The binder covers a patch of the ribonuclease P protein component from Alphaproteobacteria where a helix lies beside a β-strand and its adjoining loop. This surface mixes positively charged arginines with nonpolar side chains and a few acidic ones.

Target sequence: MTRRADFLAANRGLRAPMPGFVLLVRDRHDGDSMPRLGITVTKKIGGAVVRNRMKRRFRMLAAELLPTEGFEGADHVLIGRQGGIERDYQALRGELSRALRKIGGRRGKPSPEVSQPDPQR

The starting binder is a nanobody: QVQLQESGGGLVQPGGSLRLSCAASGFTPNIYLYYWVRQAPEKGLEWVSTIMLDESSTYYKESVKGRFTVSRDNAKNTLYLQMNSLKPEDAAQYYCATWKEKSRIFRLSYRGQGTQVTVSS

In silico complex, binder last:
């Protein structure tokens, strides 16, 4: 997720906020089954050392969980939150797994694609 | 781009050891990490371990901690998974894979055909 358009497209997907991050997931519908990952850690989180550490930890979490719990053909974005700066790694891992399960449950609900609320389409 | 080939699988008795190899060709400086996943017949993929580029950051599925060790030989562009104290539950097709970073997007690199580990009771 390196362009504003890609980030905005991900924001039209499903969201699962957690204490250390927000997970966004959006299906790409591009025929590529591989999951993709974007990480957003803004300057409000802290200085470069703090942000780079958070990005590294998020990449590690995603590398552990997305190959098996991520959604095929979807973009996944982790947006850092202040609560994640010094949060225990095992806690973050449990929260990402829960966030993925929550989004998986919503994707499985029997509702029309076009009728789901979307603040902006 | 990066191509990965797994090898080193085979048949062992419970309690035995195997060392899996993952040879990388087309190596690029944008590889962020490598990981191992496995798949037993009629089951989904299961994450096993991850190693970040610096080799000082390794992570393991709880059920394999203390028994499996992931490592990398940078000179040979080869990732290893040392598996000790093997159990019947470890029997699976094992795959290695990478995440590459390009413009702050991480993509799962295509993995090879895998290597089979069989643990006979």
């Amino acid at each position: 997720m390196t362009r504003r358009a890609d980030f905005l497209a991900a924001n039209r997907g499903l969201r699962a906020p957690m204490p250390g991050f927000v997970l966004l997931v959006r299906d790409r519908h591009d025929g590529d089954s591989m999951p993709r990952l974007g990480i957003t850690v803004t300057k409000k989180i802290g200085g470069a050392v703090v942000r780079n550490r958070m990005k590294r930890r998020f990449r590690m979490l995603a590398a552990e969980l997305l190959p098996t719990e991520g959604f095929e053909g979807a973009d996944h974005v982790l947006i850092g939150r202040q609560g994640g700066i010094e949060r225990d790694y095992q806690a973050l891992r449990g929260e990402l797994s829960r966030a993925l399960r929550k989004i998986g449950g919503r994707r499985g609900k029997p509702s029309p694609e076009v009728s789901q609320p979307d603040p902006q389409r | 781009q990066v191509q990965l080939q797994e090898s080193g699988g085979g048949l062992v008795q419970p309690g035995g050891s195997l060392r899996l190899s993952c040879a990388a060709s087309g190596f690029t400086p944008n590889i962020y990490l490598y990981y191992w996943v496995r798949q037993a017949p009629e089951k989904g993929l299961e994450w096993v371990s991850t190693i970040m580029l610096d080799e000082s950051s390794t992570y393991y599925k709880e059920s394999v901690k203390g028994r499996f060790t992931v490592s990398r030989d940078n000179a040979k562009n080869t990732l290893y998974l040392q598996m000790n104290s093997l159990k019947p539950e470890d029997a699976a097709q094992y795959y290695c894979a990478t995440w590459k970073e390009k413009s702050r997007i991480f993509r799962l690199s295509y993995r090879g055909q895998g290597t089979q580990v069989t643990v006979s009771s």

Residues are numbered sequentially along each chain, not by an antibody scheme. All structures here are predicted, and each binding outcome is computed from them rather than measured. Every trial mutates the parent, meaning the best design so far.

## Trial 1

In the binder's CDR2, Thr50 and Tyr59 both rest against target Met60. How does Thr50Trp + Tyr59Ile compare with the parent?

Prediction: It probably underperforms, and the parent stays. The variant has no reliable placement on the target. Tryptophan may crowd the methionine, or isoleucine may cover it less well, but the two effects cannot be separated.

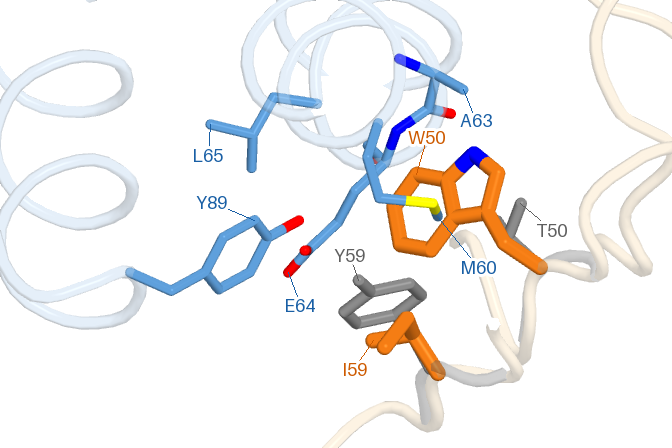
Thr50Trp + Tyr59Ile laid onto the parent's pose near target Met60 and Glu64, with old side chains gray, new ones orange and target residues blue. Throughout, dashed lines are the polar contacts of just the one model drawn; some don't hold up in repeat predictions, and the text doesn't count them.

## Trial 2

In CDR3, binder Trp99 lies against target Leu37, Ala63 and Leu66, while binder Glu101 has no steady contact. Would Trp99Met + Glu101Trp be worth keeping?

Prediction: No, modelled binding declines, and no dependable pose emerges. Losing the broad ring between strand and helix is a possible cause, though the added tryptophan could also interfere.

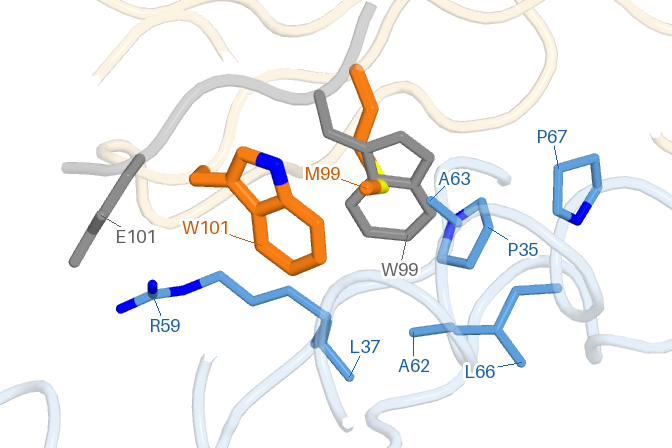
Trp99Met + Glu101Trp with target Leu37, Ala63 and Leu66.

## Trial 3

Binder Tyr32, in CDR1, leans on target Arg59, and binder Thr50 touches target Met60. After Tyr32Glu + Thr50Leu, is predicted binding tighter or looser?

Prediction: Looser, it seems, so neither mutation is kept. Glutamate could in principle pair with the arginine, but the pose is too uncertain to show this or to assign blame.

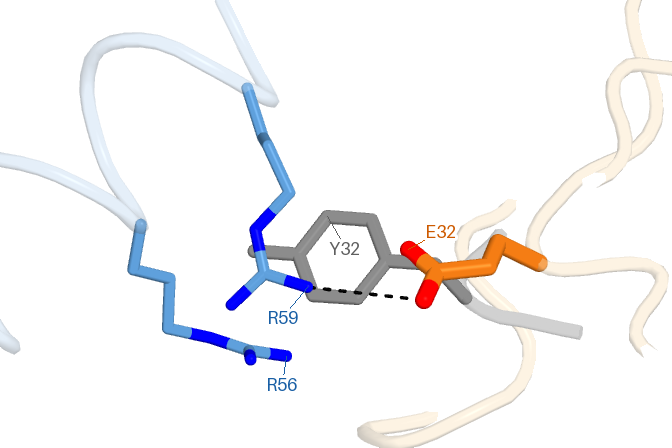
Tyr32Glu with target Arg56 and Arg59.

## Trial 4

Binder Leu33, in CDR1, covers target Ala63. In CDR3, Arg104 grazes target Leu37 and Gly38, while Phe106 contacts target Leu37 and Arg59 and shares a backbone hydrogen bond with that leucine. Could Leu33Asp + Arg104Tyr + Phe106Met boost predicted binding?

Prediction: No, it likely reduces binding and is dropped. The variant cannot be placed with confidence. One plausible cost is putting a charged aspartate against nonpolar Ala63, although all three mutations may contribute.

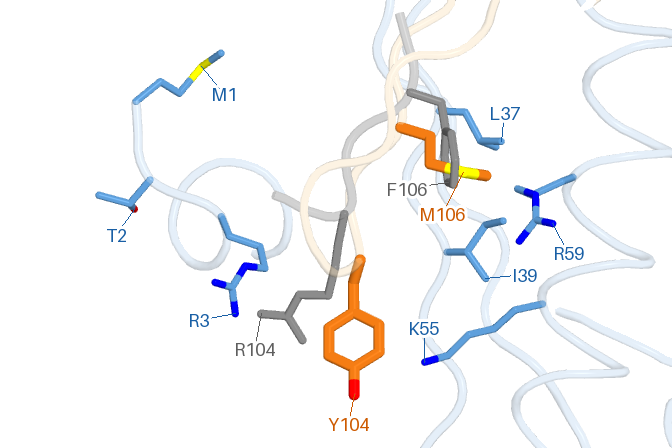
Arg104Tyr + Phe106Met with target residues including Arg3, Leu37 and Arg59.

## Trial 5

Binder Tyr59 sits on target Met60, binder Ser103 has no steady partner, and binder Arg104 skims target Leu37 and Gly38. Would Tyr59Val + Ser103Asn + Arg104Tyr be expected to raise or lower binding?

Prediction: Neither; binding likely stays about level, and the parent remains. The valine, asparagine and tyrosine only brush target Met60, Arg3 and Arg4, respectively. These positions may contribute little here, or small gains and losses may cancel.

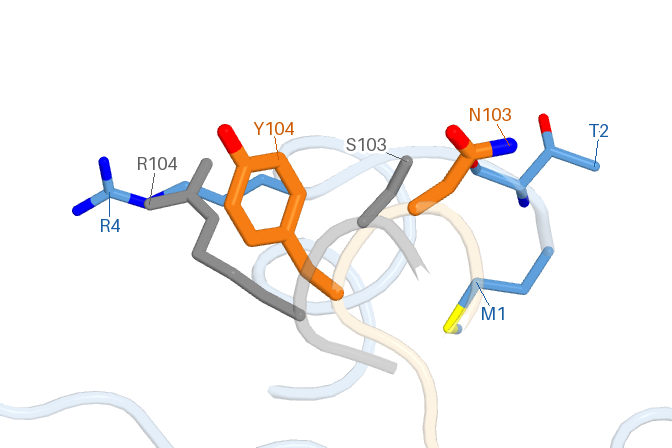
Ser103Asn + Arg104Tyr with target Met1, Thr2 and Arg4.

## Trial 6

Binder Trp99 spans target Leu37, Ala63 and Leu66, whereas binder Ser103 makes no lasting contact. How does Trp99Ala + Ser103Gly fare against the parent?

Prediction: It probably does worse and is set aside. No convincing pose is found. Alanine may leave the nonpolar patch uncovered, and glycine may loosen CDR3.

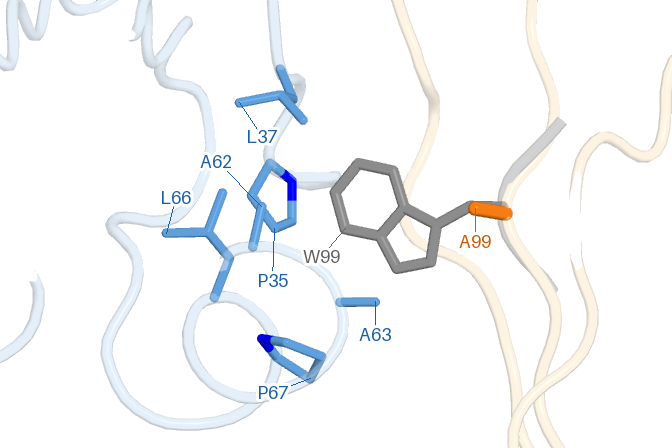
Trp99Ala with target Leu37, Ala63 and Leu66.

## Trial 7

The ring of binder Tyr32 lies along target Arg59. If Tyr32Asp alone were adopted, would it be worth keeping?

Prediction: Yes, modelled binding improves, and this becomes the parent. The aspartate still contacts Arg59 and adds a salt bridge, which probably explains the gain. The earlier glutamate had the same charge, but was longer and came with a second mutation.

The pose also shifts. Binder Leu33, Tyr35 and Trp99 gain contacts with target Arg59, Ala63 and Pro35, respectively. Binder Thr50 leaves target Met60, Trp99 leaves target Ala63, and Phe106 loses its backbone bond to target Leu37.

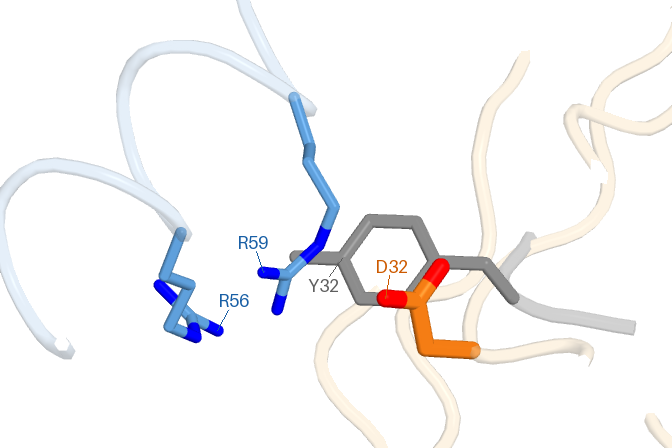
Tyr32Asp with target Arg56 and Arg59.

## Trial 8

Binder Ser103 still has no steady partner on the target. After Ser103Gly, is the binder predicted to hold more or less tightly?

Prediction: Less tightly, it seems, so serine stays. Glycine makes no steady contact either. Binder Trp99 trades target Pro35 and Arg36 for Ala62, and binder Ile105 loses a backbone hydrogen bond to target Ile39. In this parent, glycine may act indirectly by changing how the loop sits.

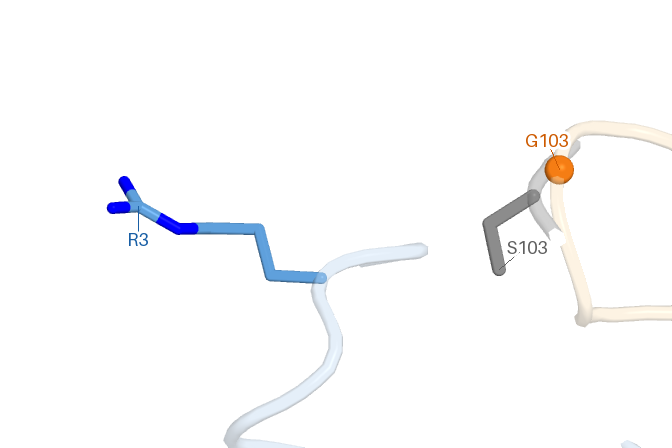
Ser103Gly with target Arg3.

## Trial 9

Binder Phe106 now touches target Phe7, Arg36 and Asp75. Binder Arg107 shares a backbone bond with target Leu37, and lies against both it and the like-charged Arg59. Binder Ser109 hydrogen-bonds to the backbone of target Pro35. Could Phe106Val + Arg107Lys + Ser109Arg strengthen predicted binding?

Prediction: No, it likely weakens binding greatly and is discarded. The pose becomes unreliable. Shrinking an aromatic side chain and adding a bulky positive one near target arginines may together disrupt the pairing with the strand.

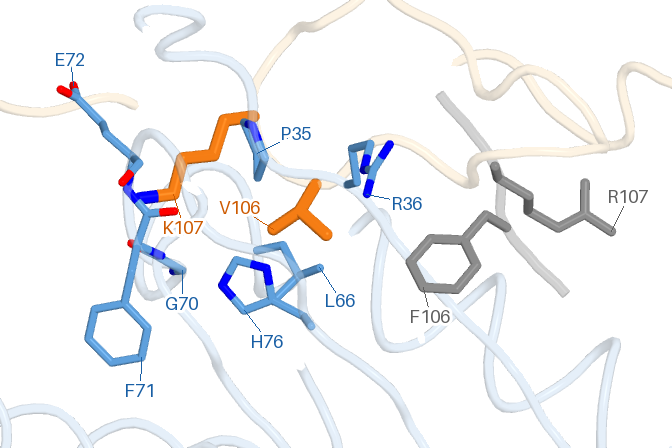
Phe106Val + Arg107Lys laid onto the parent's pose, with target Pro35, Arg36 and Leu66.

## Trial 10

Binder Met52, in CDR2, nestles against target Arg56 and Met60. Would Met52Trp be expected to raise or lower binding?

Prediction: Lower it sharply, most likely, so the parent stands. No trustworthy pose remains. The rigid double ring may be too large for the space that flexible methionine occupies.

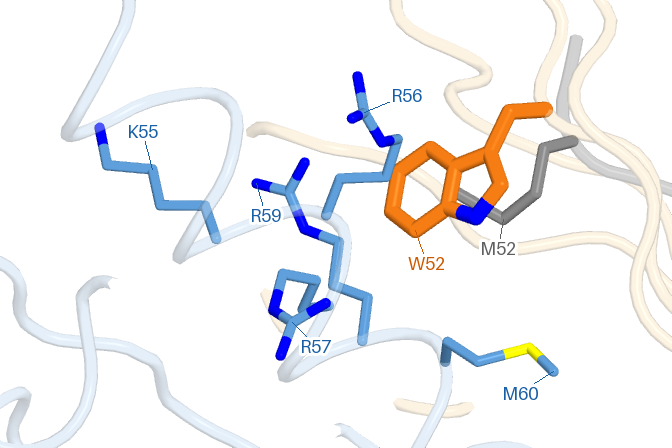
Met52Trp with target Arg56, Arg59 and Met60.

## Trial 11

Binder Met52 touches target Arg56 and Met60, and binder Trp99 covers target Pro35, Arg36, Leu37 and Leu66. Binder Ile105 shares a backbone bond with target Ile39. How does Met52Phe + Trp99Leu + Ile105Phe compare with the parent?

Prediction: It probably outperforms the parent, and all three mutations carry forward. Phe52 contacts target Arg56, Arg59 and Met60, Leu99 meets target Arg59, and Phe105 spreads over target Arg36, Leu37, Gly38 and Asp75.

The pose shifts, and the backbone bond to target Leu37 passes from binder Arg107 back to Phe106, whose ring leaves target Asp75 for Leu37 and Arg59. Binder Val37 loses touch with target Pro67. The new phenyl rings may suit the nonpolar stretches of the arginine side chains, but no single mutation can be credited. Tryptophan at binder position 99 is evidently dispensable in this arrangement.

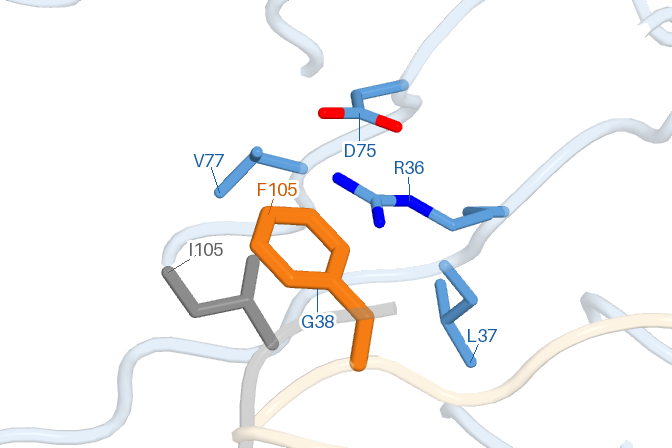
Ile105Phe, with the old binder laid onto the new pose, beside target Arg36, Leu37, Gly38 and Asp75.

## Trial 12

Binder Phe106 rests on target Leu37 and Arg59, with a backbone bond to the leucine. Would Phe106Tyr be worth adopting?

Prediction: Not especially; modelled binding barely changes, and phenylalanine stays. Tyrosine makes the same contacts, suggesting that its hydroxyl is tolerated but adds little.

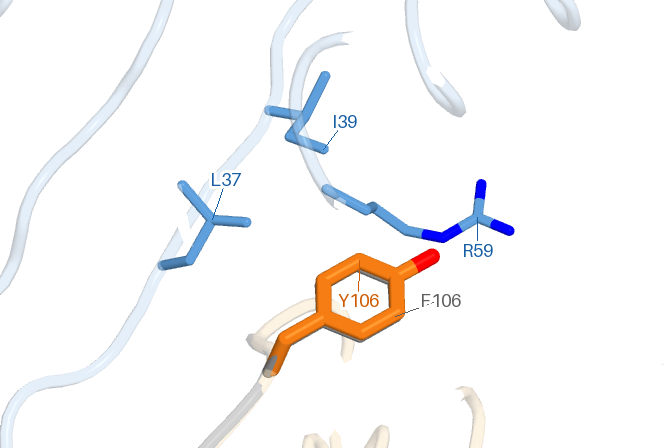
Phe106Tyr with target Leu37, Ile39 and Arg59.

## Trial 13

Binder Tyr59 contacts target Met60. Binder Arg107 forms a salt bridge with the target's Asp32 and lies along its Met34 and Arg36. After Tyr59Trp + Arg107Tyr, is predicted binding stronger or weaker?

Prediction: Weaker, it seems, and both mutations are dropped. Trp59 still meets Met60. Tyr107 touches and hydrogen-bonds to Arg36, but gives up the salt bridge and the Met34 contact. Those losses are a plausible cause, though the tryptophan could share the blame.

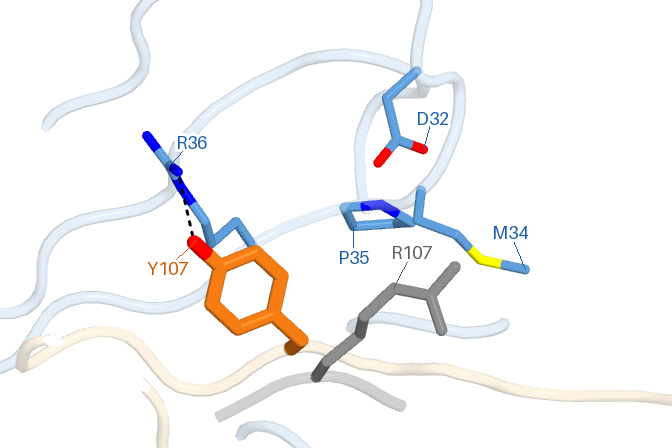
Arg107Tyr with target Asp32, Met34 and Arg36.

## Trial 14

Binder Ser57, in CDR2, hydrogen-bonds to target Arg56, while binder Ser103 has no stable contact. Could Ser57Ala + Ser103Gly boost predicted binding?

Prediction: Yes, it likely does, and the pair joins the parent. Alanine only grazes Arg56 and glycine finds no steady partner, so the contacts do not explain the gain. Ser103Gly alone was unfavorable in an earlier parent, but CDR3 has since changed, so its effect here is unknown.

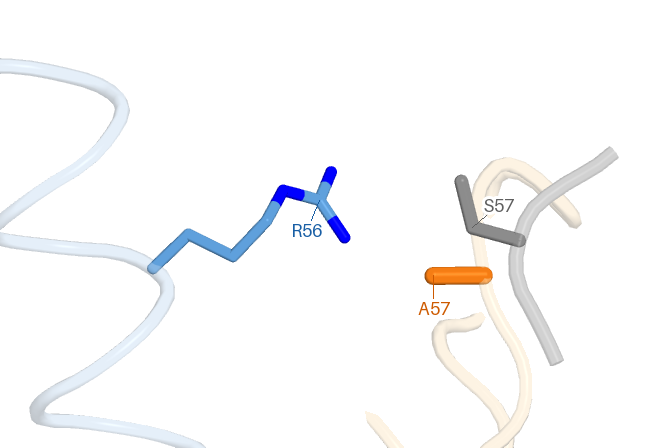
Ser57Ala with target Arg56.

## Trial 15

Binder Phe106 keeps its backbone bond to target Leu37 and its contacts with target Leu37 and Arg59. In this parent, would Phe106Tyr be expected to raise or lower binding?

Prediction: Neither; it likely leaves binding about unchanged and is not kept. Tyrosine preserves those interactions and also reaches target Ile39. Either ring appears to serve.

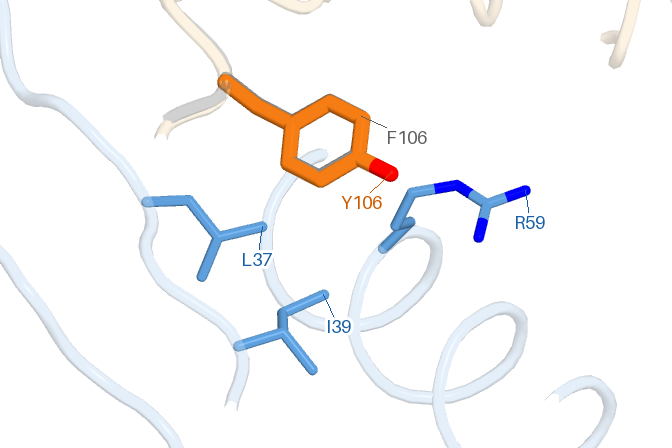
Phe106Tyr beside target Leu37, Ile39 and Arg59.

## Trial 16

Binder Leu99 and Phe106 both press against target Arg59, and Phe106 also holds target Leu37. How does Leu99His + Phe106Val measure up to the parent?

Prediction: It probably falls far short, and the parent stays. Histidine still touches Arg59. Valine keeps the packing and backbone bond with Leu37 but no longer reaches the arginine. As the pose shifts, binder Phe52 also loses target Arg59, and binder Leu108 loses target Pro67. Poorer nonpolar cover around Arg59 may be responsible, and either mutation could contribute.

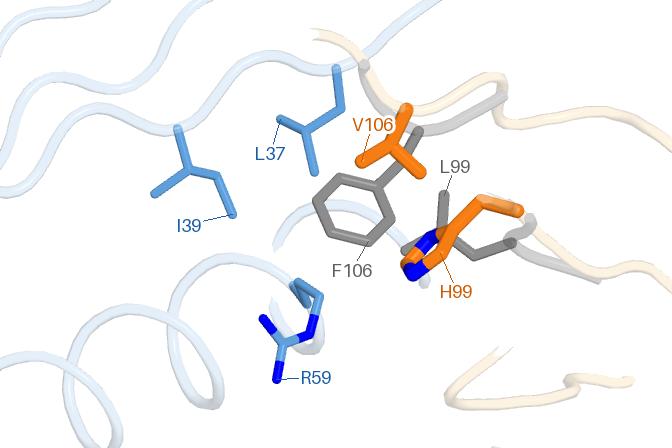
Leu99His + Phe106Val with target Leu37, Ile39 and Arg59.

## Trial 17

Binder Glu55 in CDR2 and Lys102 in CDR3 lack steady contacts, and binder Ser109 just brushes target Met34. Would Glu55Asp + Lys102Glu + Ser109Asp be worth keeping?

Prediction: Yes, modelled binding improves, and all three are retained. Asp55 forms a salt bridge with target Arg56, Glu102 has no steady partner, and Asp109 still only brushes Met34. Binder Leu108 gains contact with target Arg36. Both the new bridge and a more negative binder may suit this arginine-rich surface, though the trial does not separate them.

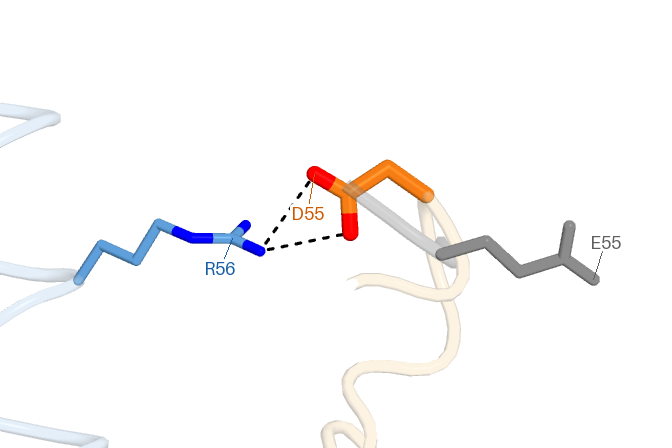
Glu55Asp with target Arg56.

## Which design comes out best?

The design from trial 17 is predicted to bind far better than the start, with a confidently modelled interface. It carries Tyr32Asp + Met52Phe + Glu55Asp + Ser57Ala + Trp99Leu + Lys102Glu + Ser103Gly + Ile105Phe + Ser109Asp.

Final sequence: QVQLQESGGGLVQPGGSLRLSCAASGFTPNIDLYYWVRQAPEKGLEWVSTIFLDDSATYYKESVKGRFTVSRDNAKNTLYLQMNSLKPEDAAQYYCATLKEEGRFFRLDYRGQGTQVTVSS

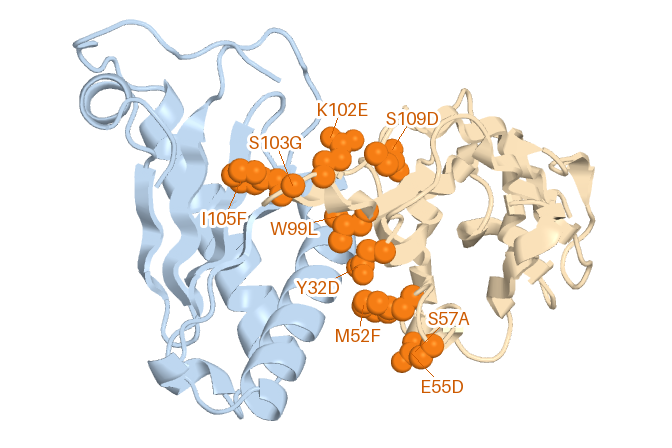
The final complex, with the target pale blue, the binder pale orange and side chains that differ from the start as orange spheres.

## What does this target want from a binder?

Along the helix, the predictions favor short acidic side chains facing the arginines: binder Asp32 pairs with target Arg59, and binder Asp54 and Asp55 with target Arg56. Around these they favor nonpolar and aromatic cover, with binder Phe52 and Tyr59 over target Met60, binder Leu33 and Tyr35 over target Ala63, and binder Leu99 against target Arg59.

Along the strand and loop, they favor backbone hydrogen bonds from binder positions 106 and 108 to target Leu37 and Pro35. The accompanying side chains are phenylalanine at 105, phenylalanine or tyrosine at 106, and leucine at 108. Positive charge has a place at binder Arg107, which faces the target's Asp32.

The clearest thing to avoid, according to the predictions, is tryptophan at binder position 52. Valine at 106, larger residues at 50, aspartate at 33 and tyrosine at 107 are also suspect, though they appear only alongside other mutations. Glycine at 103 features in both gains and losses, so it is best judged afresh in each parent.